# Side-chain swaps in a minibinder against an alphavirus helicase domain

The target is the (+)RNA virus helicase C-terminal domain of polyprotein P1234 from Alphavirus salmon subtype 1.

Target sequence: NISRRCTHTLTAIVSNLNYEGRMKTTNPCKKPVLIDTTGSTKPDKEALVLTCFRGWVKDLKFLYPHNELMTAAASQGLTREKVYAVRCRVTTNPLYEPTSEHITVLLTRTNDELVWKTLPNDPLIPILSKPPKGDYSATMEDWEDEHNG

Starting minibinder, 92 residues: QKKTVKFNFDGKDKEYPLSDEPAEVFARMMGETFGKEAGERFLKLARDDASSEELGKYLIKAAKANGKTEDKARAQFFTYLMLRRAKADQNQ

In silico complex, binder last:
């Protein structure tokens, strides 16, 4: 499992949540995840705004009228430089557990910057704030070998 | 069982029980920030089943009347949406 797009920081997080530490990336970007629990940030105009919950789409269009906006499900296969993920639930609902497929999709859409807009009691905050240490790097030759061999 | 939601509002940490109604919690915060009349008007709109868009537009208007930006108002409206979602999740 080698990504060409996911940042090193997010690969470390996702690799340990769902890939037993085995996921690696050729993208060396180590930018930290930007966490917003106060509502003080807004997305840059080029940012893709994402949510796991379809019921929020209309409300988020009101909040961010100039941004491309979609659900995590609709975003599968896409990559953007800037992603602004809005967490719409803070409960232990299985769809919003740190290991859920929807959360994994949200965490892997950017190749550069992720802003995680949420409430202070979001269980992902400590995970995103302290990504696992270690080296999750791969070379392009490693990626080519996995896909061409 | 008893659950709370924690959030930061206007630089202050807040915690409210999920037994409280979201419109009442948010109207209280609006009253503290924009004046009592603004909070009371928001609550009336919410109780009269105003749409999220109508509530958000009123919040923007109230915020601008009190020297706050539209961006700040939108951030405050995010808080309302999160409280409303948290209450709905409790009832499932």
């Amino acid at each position: 499992n080698i990504s060409r797009r996911c940042t090193h920081t997010l690969t470390a997080i996702v690799s340990n949540l769902n890939y037993e530490g085995r996921m690696k990336t050729t993208n060396p970007c180590k930018k930290p995840v930007l966490i917003d629990t106060t509502g003080s940030t807004k997305p840059d105009k080029e940012a893709l705004v994402l949510t796991c919950f379809r019921g929020w789409v209309k409300d988020l269009k009101f909040l961010y009228p100039h941004n491309e906006l979609m659900t995590a499900a609709a975003s599968q296969g896409l990559t953007r430089e800037k992603v602004y993920a809005v967490r719409c639930r803070v409960t232990t609902n299985p769809l919003y557990e740190p290991t859920s497929e929807h959360i994994t999709v949200l965490l892997t859409r950017t190749n550069d910057e992720l802003v995680w807009k949420t409430l202070p009691n979001d269980p992902l905050i400590p995970i995103l704030s302290k990504p696992p240490k270690g080296d999750y790097s791969a070379t392009m030759e490693d990626w080519e070998d996995e896909h061409n061999g | 069982q008893k659950k709370t939601v924690k959030f930061n509002f206007d630089g202050k940490d807040k915690e409210y029980p999920l037994s409280d109604e979201p419109a009442e919690v948010f109207a209280r915060m609006m009253g503290e920030t924009f004046g009592k009349e603004a909070g009371e008007r928001f609550l009336k709109l919410a109780r009269d089943d105003a749409s999220s868009e109508e509530l958000g537009k009123y919040l923007i208007k109230a915020a601008k009347a009190n020297g706050k930006t539209e961006d700040k108002a939108r951030a405050q409206f995010f808080t309302y949406l999160m409280l409303r979602r948290a209450k709905a999740d409790q009832n499932q």

The target site combines a hydrophobic patch (Trp56, Phe62, Leu63, Val86, Leu119) with the charged residues Lys42, Asp59 and Arg89. The binder covers it mainly with helix 4, assisted by helix 3 and strand 1.

All structures and binding changes here are computed, and none has been confirmed by measurement. Each step is compared with the incumbent, the best design so far. Residues belong to the binder unless marked as the target's.

## Step 1: Asn8Thr, Glu53Phe, Leu81Ile

Asn8 in strand 1 touches target Thr38, Glu53 in helix 3 touches target Phe62, and Leu81 in helix 4 lies against target Trp56 and Asp59. What does swapping all three do?

Prediction: Binding is reduced, and the starting design stays. No reliable pose emerges to show why, although β-branched isoleucine may fit the helix less well than leucine.

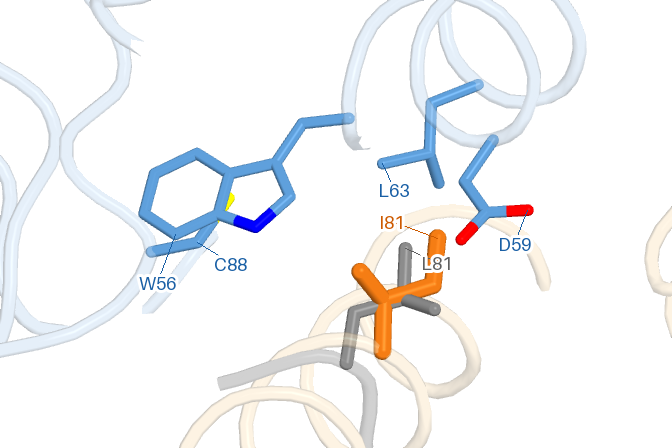
Leu81Ile, with the old side chain gray, the new one orange, and target residues including Trp56 and Asp59 blue. Each close-up shows one of several predicted models, with close polar atoms joined by dashes; some don't hold up in repeat predictions, and the text doesn't count them.

## Step 2: Met82Phe, Arg85Asp

In helix 4, Met82 contacts target Trp56, Arg87, Cys88 and Leu119, while Arg85 meets target Phe53, Trp56 and the like-charged Arg89. How do a ring and a reversed charge fare?

Prediction: Binding is about unchanged, and neither swap is kept. The pose shifts, with Phe82 reaching target Lys117 and Thr118 and Asp85 hydrogen-bonding to target Trp56. Contacts lost elsewhere may offset any relief from repulsion.

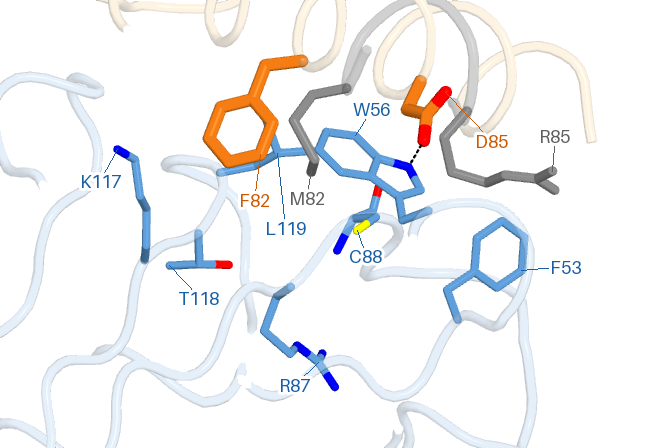
Met82Phe and Arg85Asp near target Trp56, Lys117 and Leu119.

## Step 3: Lys6Val, Phe78Trp, Met82Ser

Lys6 in strand 1 grazes the target's Pro120 loop. In helix 4, Phe78 sits against target Trp56, Leu63, Val86 and Lys117, and Met82 shares target Trp56. Does redistributing their bulk matter?

Prediction: The set is harmless but is not kept. Val6 meets target Pro120 and Asn121, and Trp78 reaches target Leu119, but positions 78 and 82 both lose target Trp56, perhaps an even trade.

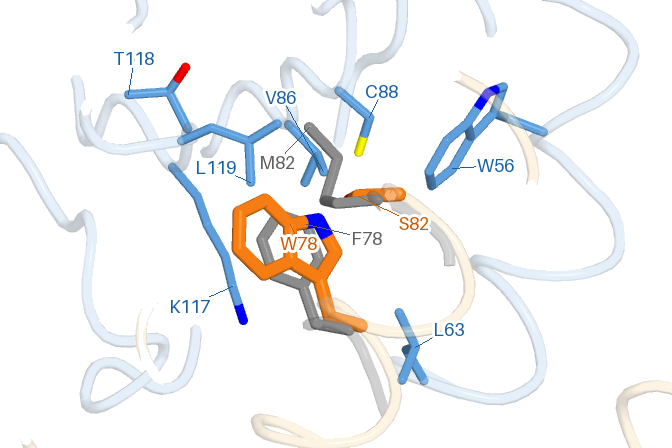
Phe78Trp and Met82Ser near target Trp56, Val86 and Leu119.

## Step 4: Lys6Val, Met82Ser, Arg85Gln

Lys6 skims target Pro120, Met82 covers target Trp56, and Arg85 lies close to target Arg89. What happens with three smaller, neutral residues?

Prediction: The design binds more tightly and becomes the incumbent. Val6 touches target Pro120, Ser82 touches target Leu119, and Gln85 hydrogen-bonds to target Trp56. Replacing repulsion with a hydrogen bond plausibly helps, though no swap is tested alone.

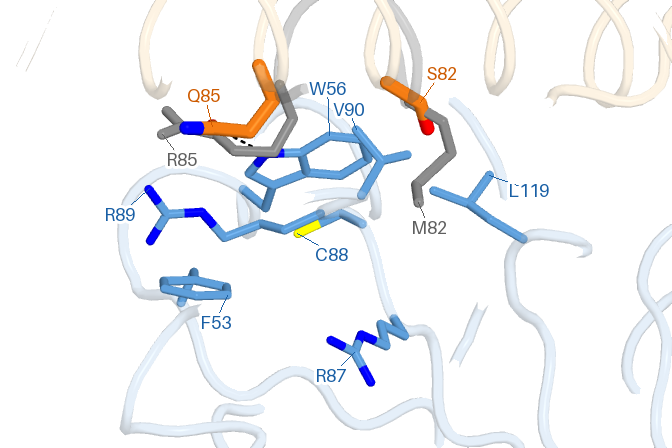
Met82Ser and Arg85Gln near target Trp56, Arg89 and Leu119.

## Step 5: Val5Ile, Asp89Asn

Val5 in strand 1 touches target Val90. Asp89 in helix 4 forms a salt bridge with target Arg89 and a hydrogen bond with target Thr91. Can close chemical relatives stand in?

Prediction: Affinity is far lower, and the incumbent stays. There is no dependable pose, but neutral asparagine cannot form the salt bridge, a likely cost.

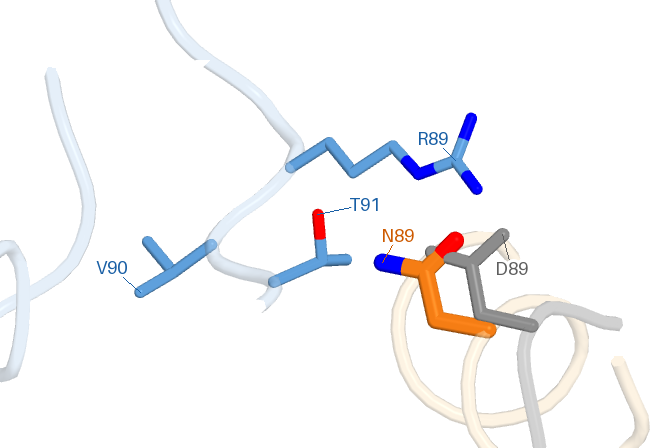
Asp89Asn beside target Arg89, Val90 and Thr91.

## Step 6: Gly56Thr, Phe78Leu, Gln85Lys

Gly56 in helix 3 brushes target Phe62, Phe78 nestles in the hydrophobic patch, and Gln85 bonds to target Trp56. How does the design respond?

Prediction: It binds much more weakly and is dropped. Its placement is uncertain, though leucine may underfill the patch and lysine returns positive charge near target Arg89.

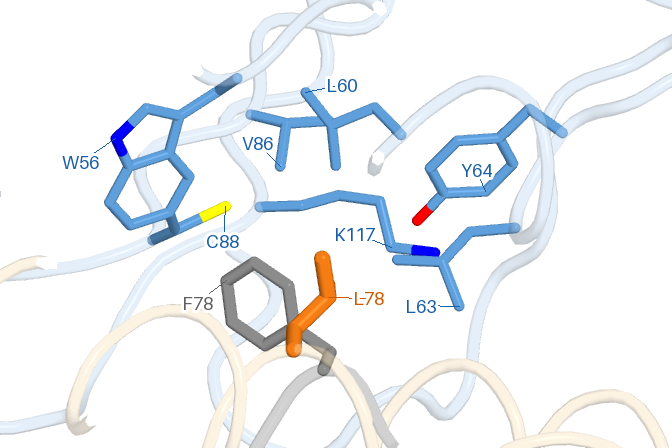
Phe78Leu among target Trp56, Leu63 and Val86.

## Step 7: Ser52Gln, Ile60Tyr, Gln92Asp

In helix 3, Ser52 just reaches target Asp59 and Ile60 rests on target Phe62. The terminal Gln92 grazes target Arg89. What do these peripheral swaps bring?

Prediction: Binding is essentially unchanged, so the incumbent stays. Gln52 hydrogen-bonds to target Asp59, Tyr60 keeps target Phe62, and Asp92 pairs with target Arg89. Arg74 loses its hydrogen bond to the target backbone, possibly cancelling the gains.

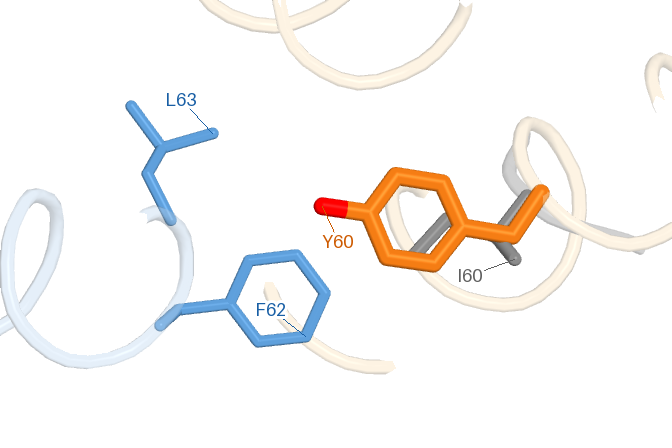
Ile60Tyr beside target Phe62 and Leu63.

## Step 8: Phe7Val, Thr33Val

Phe7 in strand 1 leans on target Leu119, while Thr33 in helix 1 has no lasting target contact. What do two valines do?

Prediction: Binding is improved, and both carry forward. Val7 hardly reaches the target, but Phe78 gains target Thr118 and Leu81 gains target Leu63. The pair may let helix 4 settle more snugly.

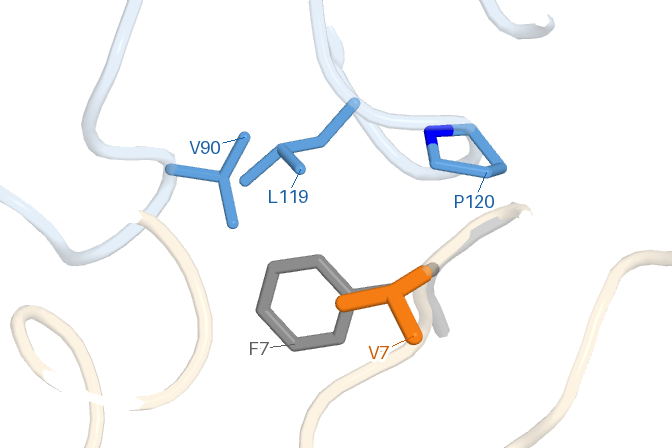
Phe7Val near target Val90, Leu119 and Pro120.

## Step 9: Phe34Leu, Gln90Tyr

Neither Phe34 in helix 1 nor Gln90 in helix 4 consistently touches the target. Does swapping them matter?

Prediction: The pair is helpful and joins the incumbent. Both new residues stay off the interface, while Ser52 now hydrogen-bonds to target Asp59 and Lys57 meets target Phe62. The effect is presumably indirect, and the contacts do not reveal which swap causes it.

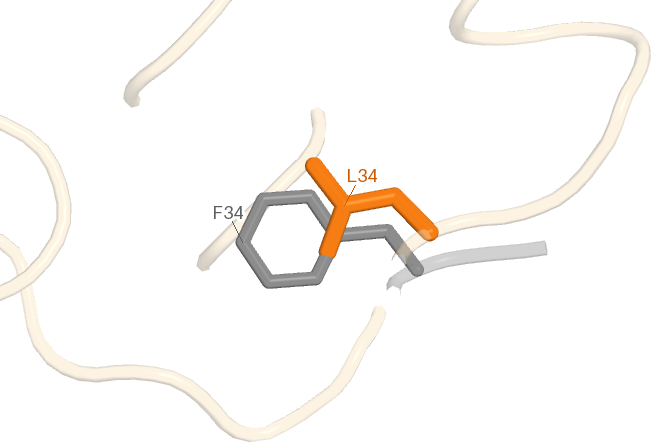
Phe34Leu, with no target residue near enough to draw.

## Step 10: Val6Ile, Gly56Trp

Val6 contacts target Pro120 and Asn121, and Gly56 lightly touches target Phe62. What does extra hydrophobic bulk do?

Prediction: Affinity is much lower, and neither swap is kept. The tryptophan contacts target Phe62 and Leu63, but the pose shifts, and Ile6 makes a backbone hydrogen bond with target Thr91. A large ring in place of glycine may push the binder out of position.

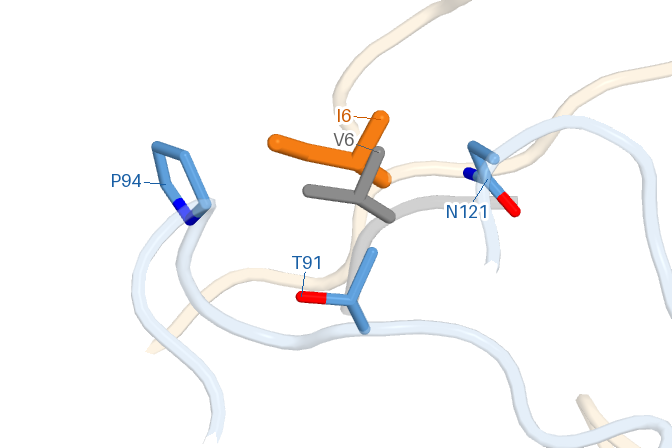
Val6Ile near target Thr91, Pro94 and Asn121, with the old binder overlaid on the new pose.

## Step 11: Leu81Gln, Asp89Tyr

Leu81 contacts target Trp56, Asp59 and Leu63, and Asp89 pairs with target Arg89. How do an amide and an aromatic ring compare?

Prediction: Binding is greatly reduced, and the incumbent stands. No pose is trustworthy, but giving up both hydrophobic packing and a salt bridge is a plausible cause.

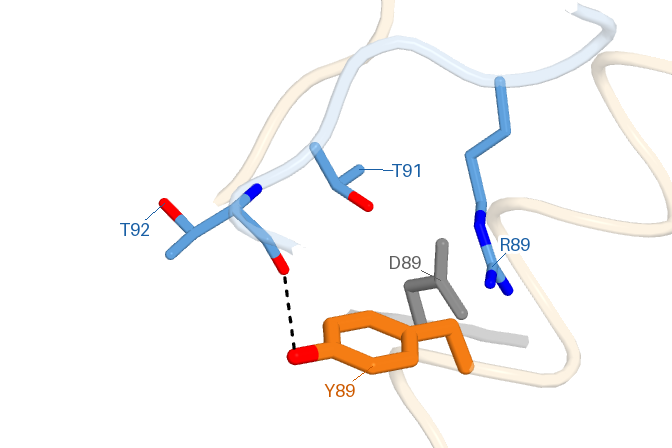
Asp89Tyr beside target Arg89, Thr91 and Thr92.

## Step 12: Asn8Pro, Gly56Thr, Gln85Lys

Asn8 touches target Thr38, Gly56 skims target Phe62, and Gln85 bonds to target Trp56. What follows from replacing them?

Prediction: The set is very harmful and is discarded. Pro8 adds target Thr37, Thr56 still only skims target Phe62, and Lys85 trades the hydrogen bond for a salt bridge with target Asp59. That trade may be poor, and Lys57 and Ile60 also lose target Phe62.

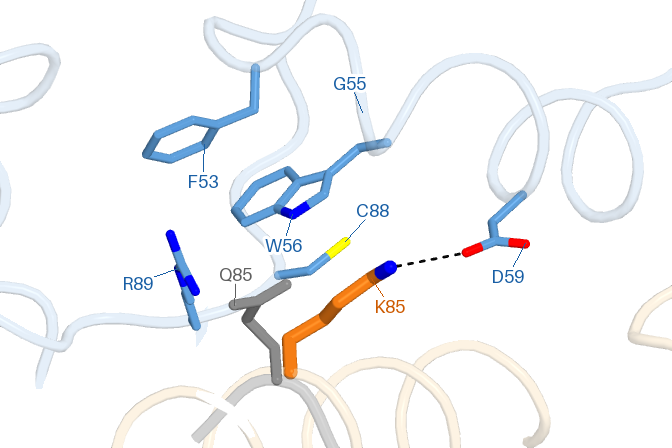
Gln85Lys near target Trp56, Asp59 and Arg89.

## Step 13: Gly56Thr, Asp71Ser, Gln85Arg

Asp71 in helix 4 forms a salt bridge with target Lys42. Gly56 borders target Phe62, and Gln85 bonds to target Trp56. How does this more positive design fare?

Prediction: It binds far more weakly and is set aside, with no clear pose. Removing one charge pair while placing arginine near target Arg89 could explain this.

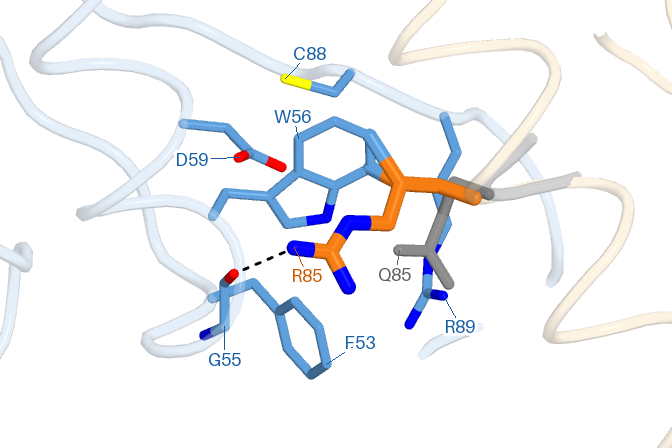
Gln85Arg near target Trp56, Asp59 and Arg89.

## Step 14: Asn8Met, Gln85Thr

Asn8 rests on target Thr38, and Gln85 lies against target Trp56 and Arg89. What happens when the replacements stay neutral?

Prediction: Affinity is far lower, so the incumbent remains. Met8 touches target Thr37 and Thr38. Thr85 keeps both neighbours but lacks the hydrogen bond, perhaps because it is too short, and Phe78 loses target Trp56.

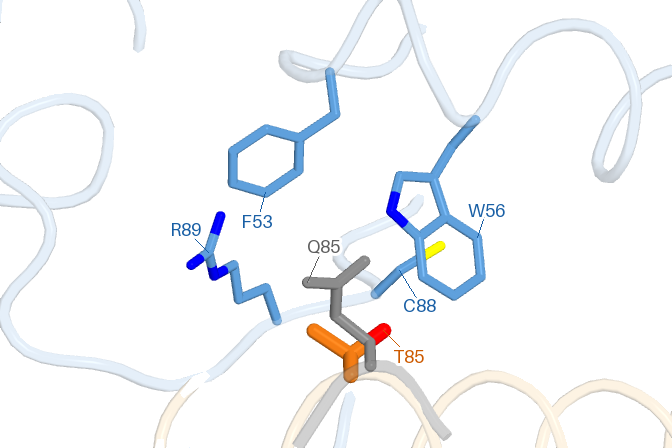
Gln85Thr beside target Trp56 and Arg89.

## Step 15: Gln85Arg, Tyr90Gln

Gln85 hydrogen-bonds to target Trp56, while Tyr90 has no regular target partner. What does restoring both starting residues do?

Prediction: Binding is sharply reduced, and the reversions are dropped. Gln90 stays off the target, while Arg85 leaves target Trp56 and meets target Phe53, Cys88 and Arg89. Repulsion and the missing hydrogen bond probably contribute.

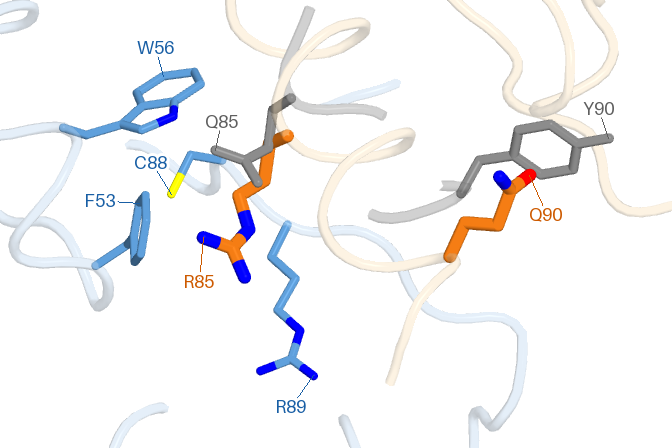
Gln85Arg and Tyr90Gln with target Phe53, Trp56 and Arg89.

## Step 16: Leu81Asn, Arg84Asn

Leu81 lies on target Trp56 and Leu63, and Arg84, a turn along helix 4, pairs with target Asp59. Can asparagines take their places?

Prediction: The design binds much more weakly and is not kept. The model settles on no pose. Short, neutral asparagine probably replaces neither the hydrophobic contact nor the charge.

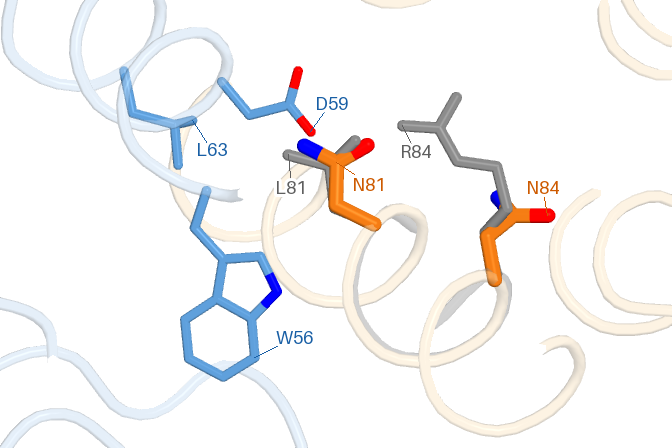
Leu81Asn and Arg84Asn near target Trp56, Asp59 and Leu63.

## Step 17: Phe77Tyr, Phe78Trp, Leu81Trp

Phe77 in helix 4 contacts target Phe62 and Leu63, while Phe78 and Leu81 share target Trp56 and Leu63. How do larger aromatics suit this patch?

Prediction: Together they are very harmful, and the incumbent holds. Tyr77 keeps its partners, but Trp78 exchanges target Trp56 for Gly39, and Trp81 loses target Leu63. Helix 3 also sheds contacts, which suggests crowding.

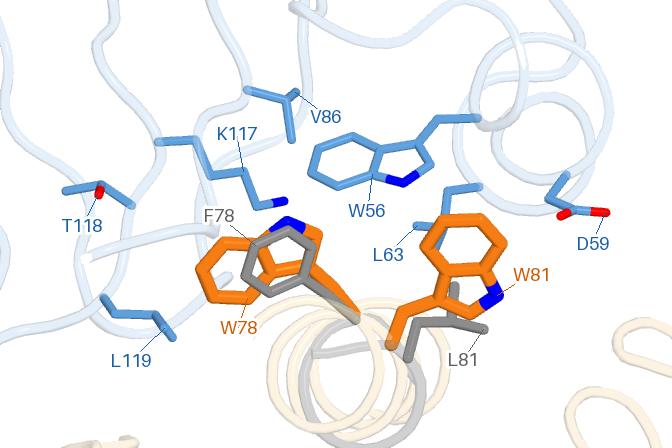
Phe78Trp and Leu81Trp among target Trp56, Leu63 and Val86.

## Step 18: Gln76Asp, Gln85Arg

Gln76 in helix 4 grazes target Thr38, and Gln85 bonds to target Trp56. What does charging both positions do?

Prediction: Affinity is much lower, and both swaps are rejected. Asp76 makes no lasting target contact. Arg85 loses the hydrogen bond and sits near target Arg89, again suggesting repulsion.

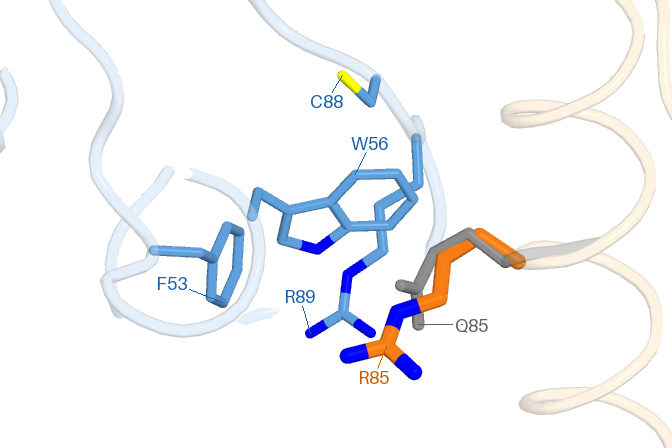
Gln85Arg beside target Phe53, Trp56 and Arg89.

## The resulting design

The best design is that of step 9, carrying Lys6Val, Phe7Val, Thr33Val, Phe34Leu, Met82Ser, Arg85Gln and Gln90Tyr. It is predicted to bind far more tightly than the start, with a confidently modelled interface.

Final sequence: QKKTVVVNFDGKDKEYPLSDEPAEVFARMMGEVLGKEAGERFLKLARDDASSEELGKYLIKAAKANGKTEDKARAQFFTYLSLRQAKADYNQ

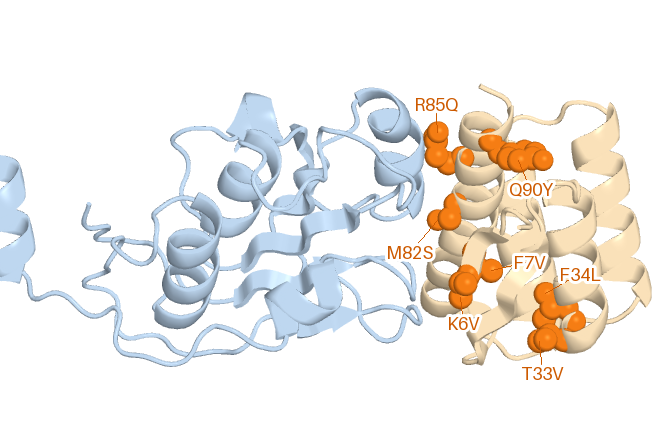
The final complex, with the target pale blue, the binder pale orange, and side chains that differ from the start as orange spheres.

## What this target wants

The predictions favor a hydrophobic face on helix 4, with Phe77, Phe78 and Leu81 covering the patch around target Trp56, Phe62 and Leu63. Complementary charges flank it: Asp71 for target Lys42, Arg84 for target Asp59, and Asp89 for target Arg89. At position 85 they favor glutamine, which is neutral and hydrogen-bonds to target Trp56. Small residues serve at 6, 7 and 82.

Because the swaps come in groups, individual blame is uncertain. Still, the predictions argue against positive charge or threonine at 85, enlarging Gly56, replacing Leu81, removing the flanking salt bridges, and enlarging several central side chains at once.